Nanobody replacements against a glyoxalase-like protein from Entotheonella

This site on the glyoxalase-like domain-containing protein from Entotheonella posed a problem of fit. It consists mostly of loops, where prolines and other nonpolar side chains lie among glycines and polar groups, so a binder had to cover greasy patches without stranding hydrogen-bonding partners. Every structure and outcome described here was computed, and none was measured.

Target sequence: MPFELDHVLICTHVDAPEADRLVNFGLTEGPSNVHPGQGTANRRFFFHNAMLECFWVHTPEEARNATTRPTHLWPRWQGRGGETSPFAICLRPQSPQTDIIPFPTWPYRPAYVPGPMVIHMGENASVVTEPLLFYNALGGRPDQSDSPPPLDHPMGFREVTSLRLHSPEPSPASPTLQDALQTGVFTLHTDTEYWIEVGFNQERQGKTMDFRPALPLVFCW

Starting nanobody: QVQLVESGGGLVQAGGSLRLSCAASGRTDSINYIGWFRQAPGKERDIVAAILKVFGSTYYADSVKGRFTISRDNAKNTVYLQMNSLKPEDTAVYYCNALYYDEEEKKVYESWGQGTQVTVSS

Predicted complex (target, then binder):
């Protein structure tokens, strides 16, 4: 509980044509990002409390350079078809007074972040069968931004209320993943493939939408 | 190319307020972050506050938290630094800084404004 989901990331093909499935389903797309020096970019969908990111590598040389290589984004993206976890999970503090980080991290200093600032990357980055974990100490709810992205979706999706990660690799989880699971922000389940369930609005309607195989993603609401 | 022009500096008594503006022009859609640094006489240039596109979040140096607020007007391509409860230690040249990506050259560039002087008298 002193931590919340900031966003979930899914590796896609270049330019995320898979995100068209989300648009066709009816989600309102928010602004995209490019990560200069890291060789990656995204398409994003914002909810009141969290964001869903469709992510790809467009410049392998940058994804493999000395700064980026310790994140293992390159092998993770290459193996997204089933050899590696295609997911990343970013947590944030519930309160600005929270000054602890919920799992072991190392300081990542990419070119697109100013000088003394870091992204807190999980020490499990090299365990590519686990989701990539990172922590945004400055993170907040999209609906509390000074300049909020589009948050209104026609089907009424407002908040992400559950996140269930399915993975073919059983226990034991790394110490980093164990600590992240202890936050209760997401759960881990053994299955034959990698996929993720995202629940909205306490799942009160009992509805689902399965985007597989195009995206390893199921919506529940 | 991104050009940055600061304004709003001046002389103010301790406890007073100033608002700095940074007007961005050129290829502003390529800006990855934008923010403020300051340099006091004889010291290195230090970050004060920034808006990070990646997470949609703001950064504040510990020395200014609770007193300074960074904000953005996307329609005007302008970033503001509201500085309240100013102290003599805040005396410095304040620089606007942006990092942007040139997709054609596939290179990261950094732009700095000319600087604006803030002087806080005791």
């Amino acid at each position: 509980m002193p931590f919340e989901l900031d966003h979930v990331l899914i590796c896609t093909h270049v330019d995320a044509p898979e995100a068209d499935r989300l648009v066709n389903f009816g989600l309102t797309e928010g602004p995209s990002n490019v990560h200069p020096g890291q060789g990656t970019a995204n398409r994003r969908f914002f909810f009141h409390n969290a964001m869903l990111e469709c992510f790809w590598v467009h410049t392998p040389e940058e994804a493999r350079n000395a700064t980026t290589r310790p994140t293992h984004l390159w092998p993770r993206w290459q193996g997204r078809g089933g050899e590696t976890s295609p997911f990343a999970i970013c947590l944030r503090p519930q309160s600005p007074q929270t000054d602890i980080i919920p799992f072991p991290t190392w300081p990542y200093r990419p070119a697109y972040v100013p000088g003394p600032m870091v992204i807190h990357m999980g020490e499990n980055a090299s365990v590519v069968t686990e989701p990539l974990l990172f922590y945004n100490a400055l993170g907040g709810r999209p609906d509390q931004s000074d300049s909020p992205p589009p948050l209104d979706h026609p089907m009424g999706f407002r908040e992400v209320t559950s996140l269930r990660l399915h993975s073919p690799e059983p226990s034991p989880a790394s110490p980093t993943l164990q600590d992240a699971l202890q936050t209760g922000v997401f759960t881990l389940h053994t299955d034959t493939e990698y996929w993720i369930e995202v629940g909205f609005n306490q799942e009160r309607q009992g509805k689902t939408m399965d985007f597989r195989p195009a995206l390893p993603l199921v919506f529940c609401w | 190319q991104v050009q940055l022009v600061e304004s709003g500096g001046g002389l103010v008594q301790a406890g007073g307020s100033l608002r700095l503006s940074c007007a961005a022009s050129g290829r502003t859609d390529s800006i990855n972050y934008i923010g403020w640094f300051r340099q006091a006489p004889g010291k290195e240039r230090d970050i004060v506050a920034a808006i990070l596109k990646v997470f949609g979040s703001t950064y504040y140096a510990d020395s200014v938290k609770g007193r300074f607020t960074i904000s953005r007007d996307n329609a005007k391509n302008t970033v503001y630094l509201q500085m309240n409860s100013l102290k003599p230690e805040d005396t410095a040249v304040y620089y606007c800084n942006a990092l942007y990506y040139d997709e054609e050259e596939k290179k990261v560039y950094e732009s700095w404004g000319q600087g604006t002087q803030v002087t806080v008298s005791s």

Numbering is sequential along each chain and follows no antibody scheme. All replacements were in the nanobody, and each step was compared with the running best.

The first step was Tyr33→Met/Phe55→Leu. Tyr33, in CDR1, had rested on the target's Val113 and Pro114, and Phe55, in CDR2, on its His7, Ile119, Phe134 and Asn136. Predicted binding was far weaker. No reliable pose emerged; losing both rings may have removed too much nonpolar surface.

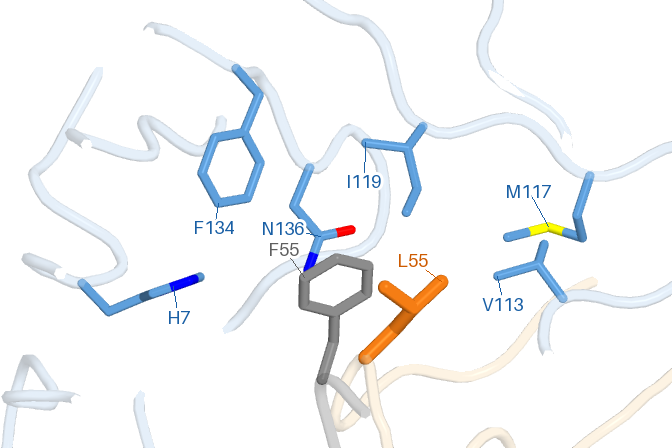
Phe55→Leu near the target's His7, Ile119, Phe134 and Asn136, with the old side chain gray, the new one orange and target residues blue. These views use one predicted model apiece and draw its polar contacts as dashes; the discussion ignores those that don't recur across predictions.

Lys53→Ser/Val54→Tyr/Thr58→Leu altered CDR2. Lys53 had touched the target's Asn33, Val54 had met its Tyr112 and made a backbone hydrogen bond to Arg44, and Thr58 had grazed Leu138. Predicted affinity decreased. Tyr54 reached the target's His35 and Tyr112 but lacked the Arg44 bond, while Ser53 and Leu58 made only faint contact, suggesting a less well seated loop.

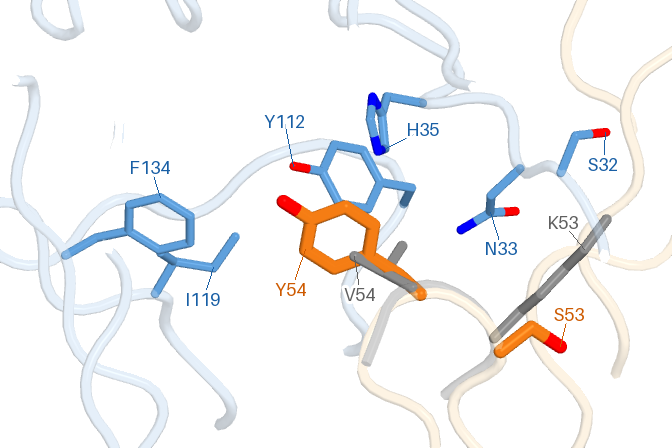
Val54→Tyr and Lys53→Ser near the target's Asn33, His35 and Tyr112.

Next came Ser57→His/Leu99→Trp/Val108→Tyr. Ser57 had lain against the target's Leu138, and the CDR3 residues Leu99 and Val108 against its Tyr112 and Pro36, respectively. The combination was expected to hurt badly. The model found no convincing placement, perhaps because the added rings crowded the interface.

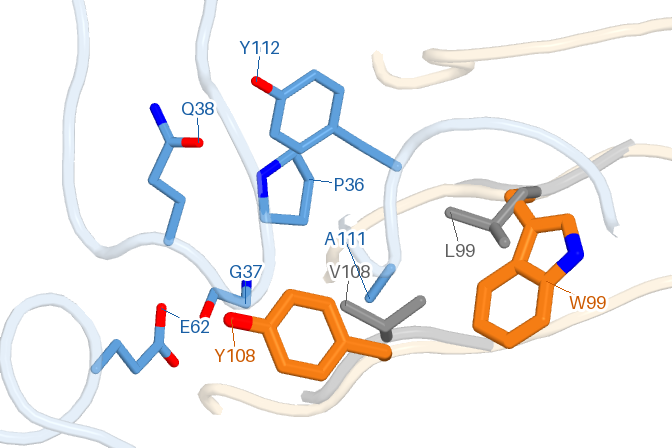
Val108→Tyr and Leu99→Trp, laid onto the earlier design's pose, near the target's Pro36, Ala111 and Tyr112.

In Asn32→Val/Gly56→Ile/Val108→Ile, the outgoing Asn32 had touched the target's Pro36 and hydrogen-bonded to its Val34 backbone. Gly56 had had no steady partner, and Val108 had met Pro36. Predicted affinity increased, and this became the running best. Val32 covered the target's Pro36 and Tyr112, Ile56 reached Phe46 and Pro149, and Ile108 stayed on Pro36. The backbone of the nanobody's Lys53 also bonded to the target's Arg44. Added nonpolar contact plausibly outweighed the hydrogen bonds lost, though no single replacement could be credited.

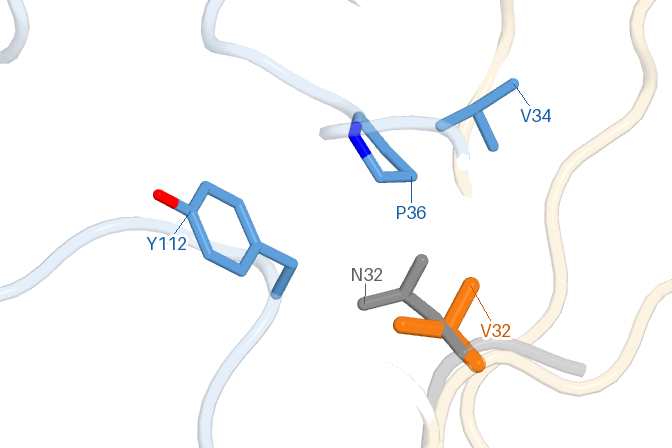
Asn32→Val beside the target's Val34, Pro36 and Tyr112.

Tyr33→Leu/Leu52→Ile followed. Both old residues had touched the target's Val113 and Pro114, with Tyr33 also reaching Tyr112 and Leu52 reaching Met117. Predicted binding was weaker. Leu33 missed the target's Tyr112 and Ile52 missed Val113, so shape probably mattered here as well as hydrophobicity.

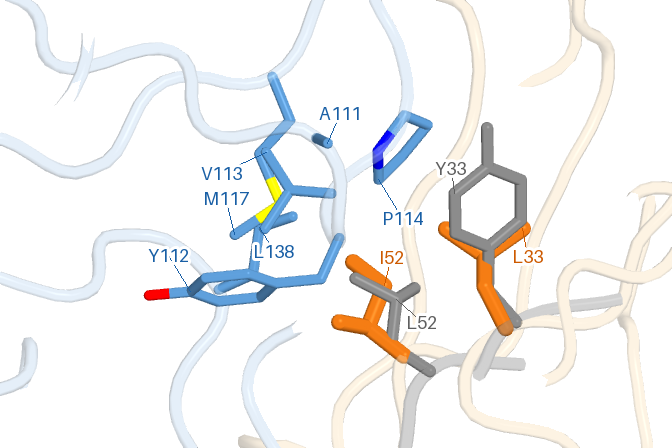
Leu52→Ile and Tyr33→Leu along the target's Tyr112, Val113, Pro114 and Met117.

Tyr101→Val replaced a CDR3 ring that had lain over the target's Val34 and Pro36. The change was expected to hurt. Valine kept both partners, but presumably covered them less fully than a flat aromatic side chain, and hydrogen bonds gained elsewhere did not compensate.

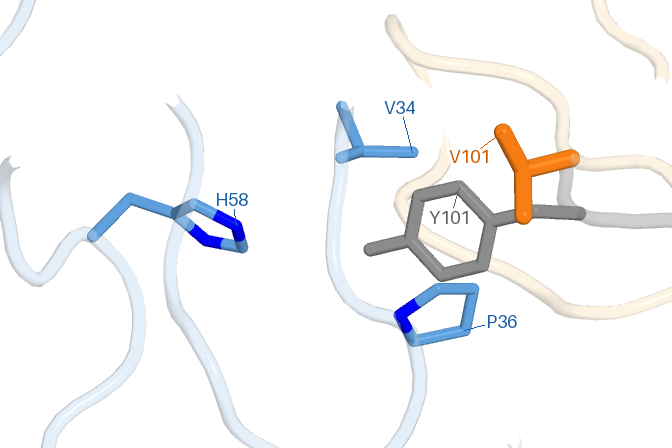
Tyr101→Val near the target's Val34, Pro36 and His58.

Ile56→Pro/Tyr101→Arg changed that same ring together with the residue resting on the target's Phe46 and Pro149. Predicted affinity decreased sharply. No dependable pose was obtained. Proline may have distorted CDR2, or arginine's charge may have suited the nonpolar patch poorly.

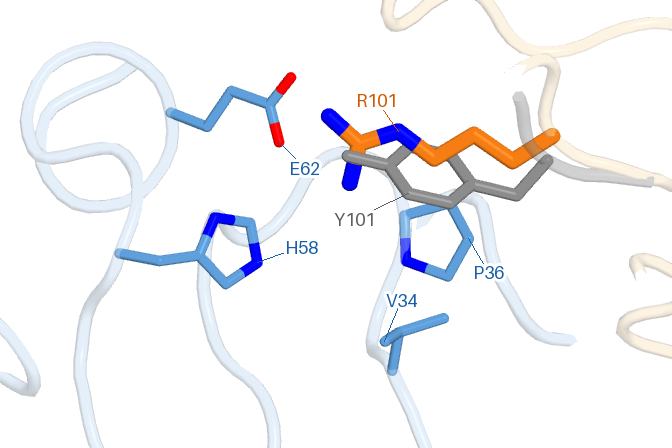
Tyr101→Arg near the target's Val34, Pro36, His58 and Glu62.

The next step was Tyr33→Thr/Val54→Tyr/Ile56→Ala. Tyr33 had spanned the target's Tyr112 to Pro114, Val54 had engaged Tyr112 and Arg44, and Ile56 had met Phe46 and Pro149. Predicted binding was much weaker. The complex could not be modelled with confidence; shrinking two packing residues while enlarging a third probably spoiled the fit.

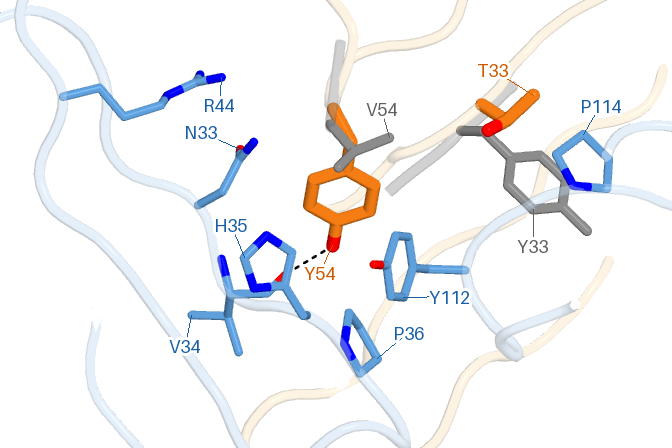
Val54→Tyr and Tyr33→Thr near the target's His35, Arg44, Tyr112 and Pro114.

Ile56→Thr/Tyr101→Thr/Ile108→Val involved the residues covering the target's Phe46 and Pro149, its Val34 and Pro36, and Pro36 again, respectively. Together they were expected to hurt greatly. The pose shifted: Thr56 hydrogen-bonded to the target's Gly140 backbone, Thr101 only brushed its partners, and CDR1 left Tyr112 and Val113. Val108 still met the target's Pro36. The new polar contact apparently could not make up for the lost packing.

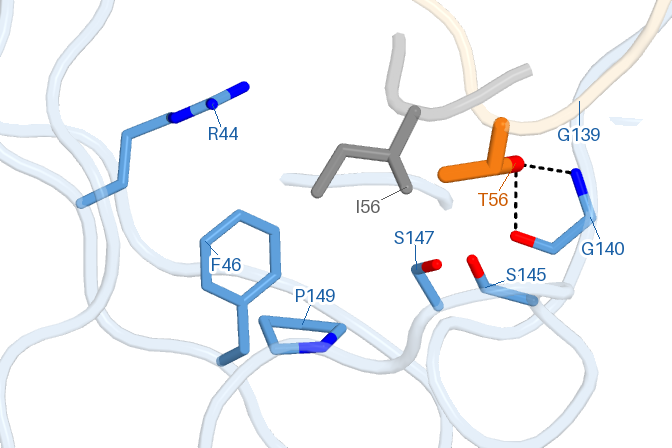
Ile56→Thr near the target's Phe46, Gly140 and Pro149.

Before Val32→Met/Lys53→Gln, Val32 had sat on the target's Pro36 and Tyr112, while Lys53 had touched its Asn33 and bonded through the backbone to Arg44. Predicted affinity decreased. Met32 kept both partners, but Gln53 merely grazed the target's Arg44, and the nanobody's Tyr33 slipped off the target's Tyr112 and Val113. Either loss could have contributed.

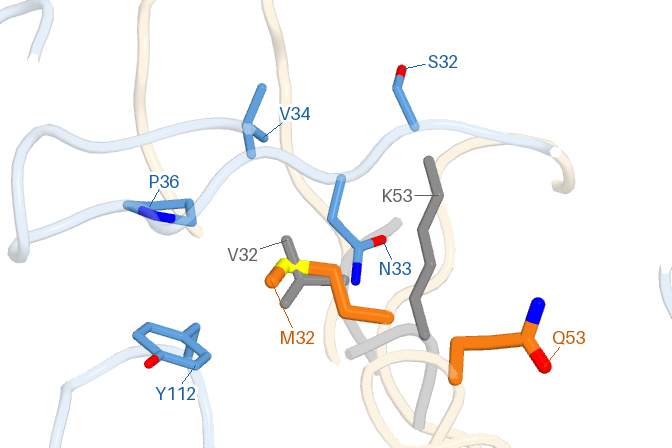
Val32→Met and Lys53→Gln near the target's Asn33, Pro36 and Tyr112.

Ser57→Phe replaced a residue by then only lightly touching the target's Asn136 and Leu138. Predicted binding was about the same, and the running best stood. The ring lay along the target's Gly139, Gly140, Arg141, Gln144 and Ser145, but the nanobody's Lys53 lost its bond to the target's Arg44. Gains and losses seemingly cancelled.

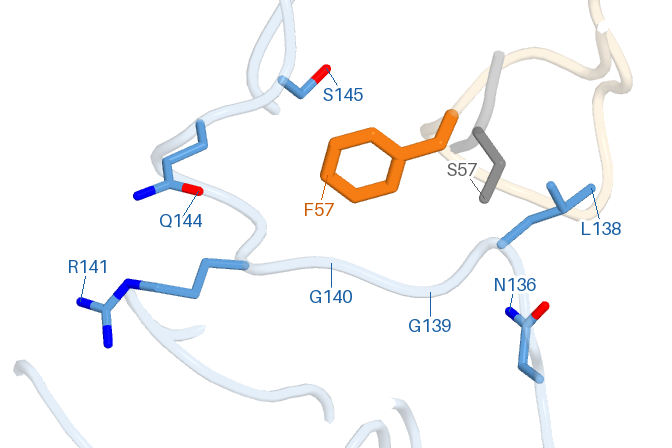
Ser57→Phe beside the target's Gly139, Gly140, Arg141, Gln144 and Ser145.

Ser57→Tyr began from the same faint contacts with the target's Asn136 and Leu138. This replacement was expected to hurt. Tyrosine lay along the same loop and hydrogen-bonded to the target's Arg141 backbone. However, the nanobody's Lys53 lost both Asn33 and Arg44 on the target, and its Tyr33 lost Tyr112. Either ring at 57 therefore seemed to gain local contact at a cost elsewhere.

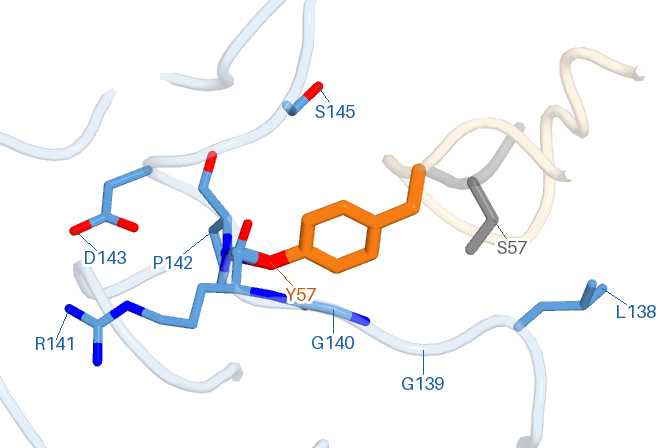
Ser57→Tyr beside the target's Gly139, Gly140, Arg141 and Ser145.

Ile56→Met exchanged the side chain on the target's Phe46 and Pro149. Predicted affinity was essentially unchanged, so isoleucine stayed. Methionine reached the same partners, suggesting that this spot accepted nonpolar side chains of similar size but different shape.

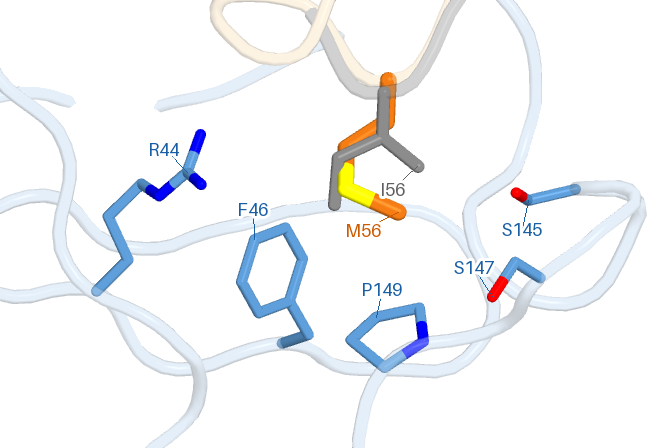
Ile56→Met near the target's Phe46 and Pro149.

Ile108→Gly/Glu110→Asn altered CDR3, where Ile108 had touched the target's Pro36 and Glu110 had had no steady contact. Predicted binding was far stronger, and the pair was carried forward. Gly108 hardly reached the target's Pro36, and Asn110 found no partner. Elsewhere, the nanobody's Lys53 bonded to the target's Ser32 backbone, its Ser57 settled on Leu138 and its Leu99 on Tyr112, although Val54 lost the bond to Arg44. The replaced residues' contacts did not explain the gain; a freer loop or the removal of a negative charge might have.

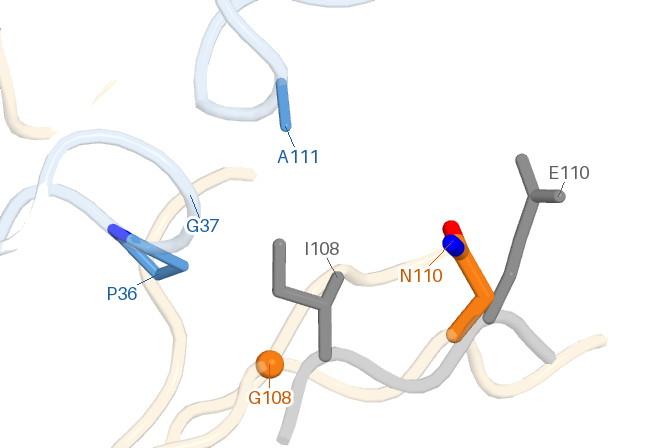
Ile108→Gly and Glu110→Asn near the target's Pro36, Gly37 and Ala111.

Tyr33→Met/Lys53→Ala/Thr58→Trp came next. Tyr33 had covered the target's Tyr112 to Pro114, Lys53 had engaged its Ser32, Asn33 and Arg44, and Thr58 had skimmed Leu138. Predicted affinity decreased. Met33 barely reached the target's Pro114, and Ala53 kept only the backbone bond to Arg44. Trp58 found the target's Asp146, probably too little to offset those losses.

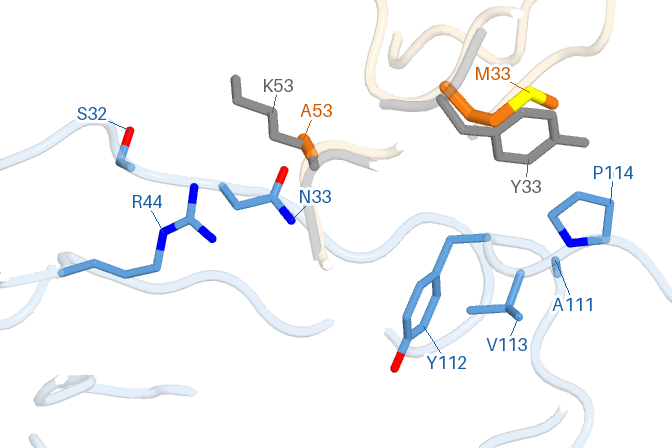
Lys53→Ala and Tyr33→Met near the target's Ser32, Asn33, Arg44 and Pro114.

Thr58→Pro replaced that lightly engaged neighbor of the target's Leu138 on its own. It was expected to help and became the running best. Proline itself made little contact, but the nanobody's Phe55 gained the target's Val113 and Leu138, and its Ile56 left the target's Phe46 while forming a backbone-to-backbone hydrogen bond with Leu138. Proline's restricted backbone may have held CDR2 in a shape suited to that pairing.

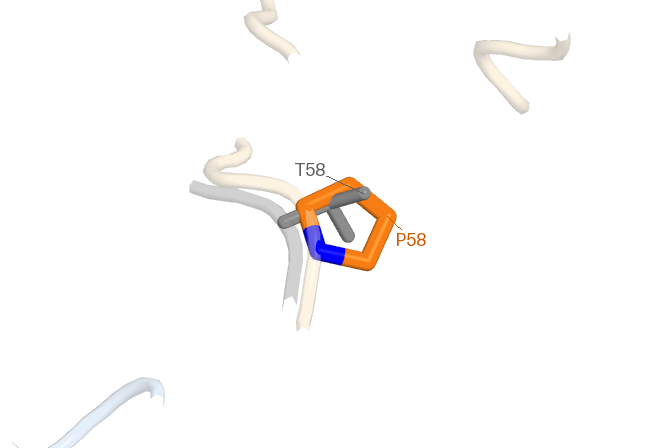
Thr58→Pro, with no target residue close enough to be drawn.

The overall best design carried Asn32→Val/Gly56→Ile/Thr58→Pro/Val108→Gly/Glu110→Asn relative to the start. Its predicted binding was far stronger, and its interface was modelled with confidence.

Final nanobody: QVQLVESGGGLVQAGGSLRLSCAASGRTDSIVYIGWFRQAPGKERDIVAAILKVFISPYYADSVKGRFTISRDNAKNTVYLQMNSLKPEDTAVYYCNALYYDEEEKKGYNSWGQGTQVTVSS

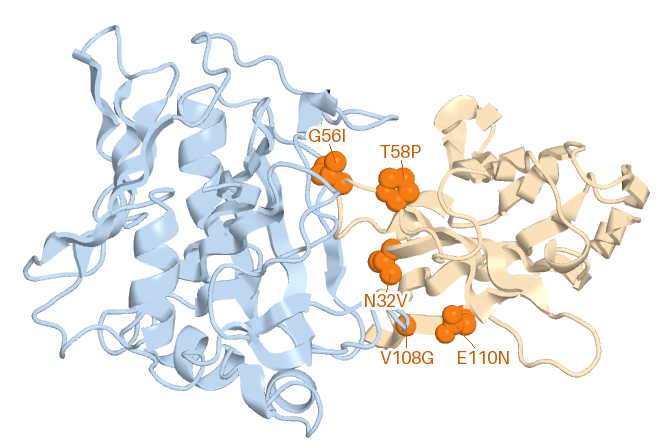
The whole final complex, with the target pale blue, the binder pale orange and side chains that differ from the start as orange spheres.

The predictions favored nonpolar cover over two target patches. The one around Val34 and Pro36 took the nanobody's Val32, Leu99 and Tyr101, with the case for an aromatic ring clearest at 101. The target's stretch from Tyr112 to Ile119 took the nanobody's Tyr33, Leu52, Val54, Phe55 and Tyr59. Polar anchoring came from the nanobody's Lys53, bonded to the target's Ser32 and Arg44, and from backbone pairing of its Ile56 and Ser57 with the target's Leu138. Here the predictions favored a sizeable nonpolar residue at 56, which finally rested on the target's Gly140, Pro142 and Ser145, and proline at 58. Serine sufficed at 57, and Gly108 with Asn110 was favored as a pair.

The predictions argued against valine at 101, tyrosine at 57 and adding bulky rings at 57, 99 and 108 together. Every variant that replaced the nanobody's Tyr33, Lys53 or Val54 also had weaker predicted binding, although those replacements always came with others.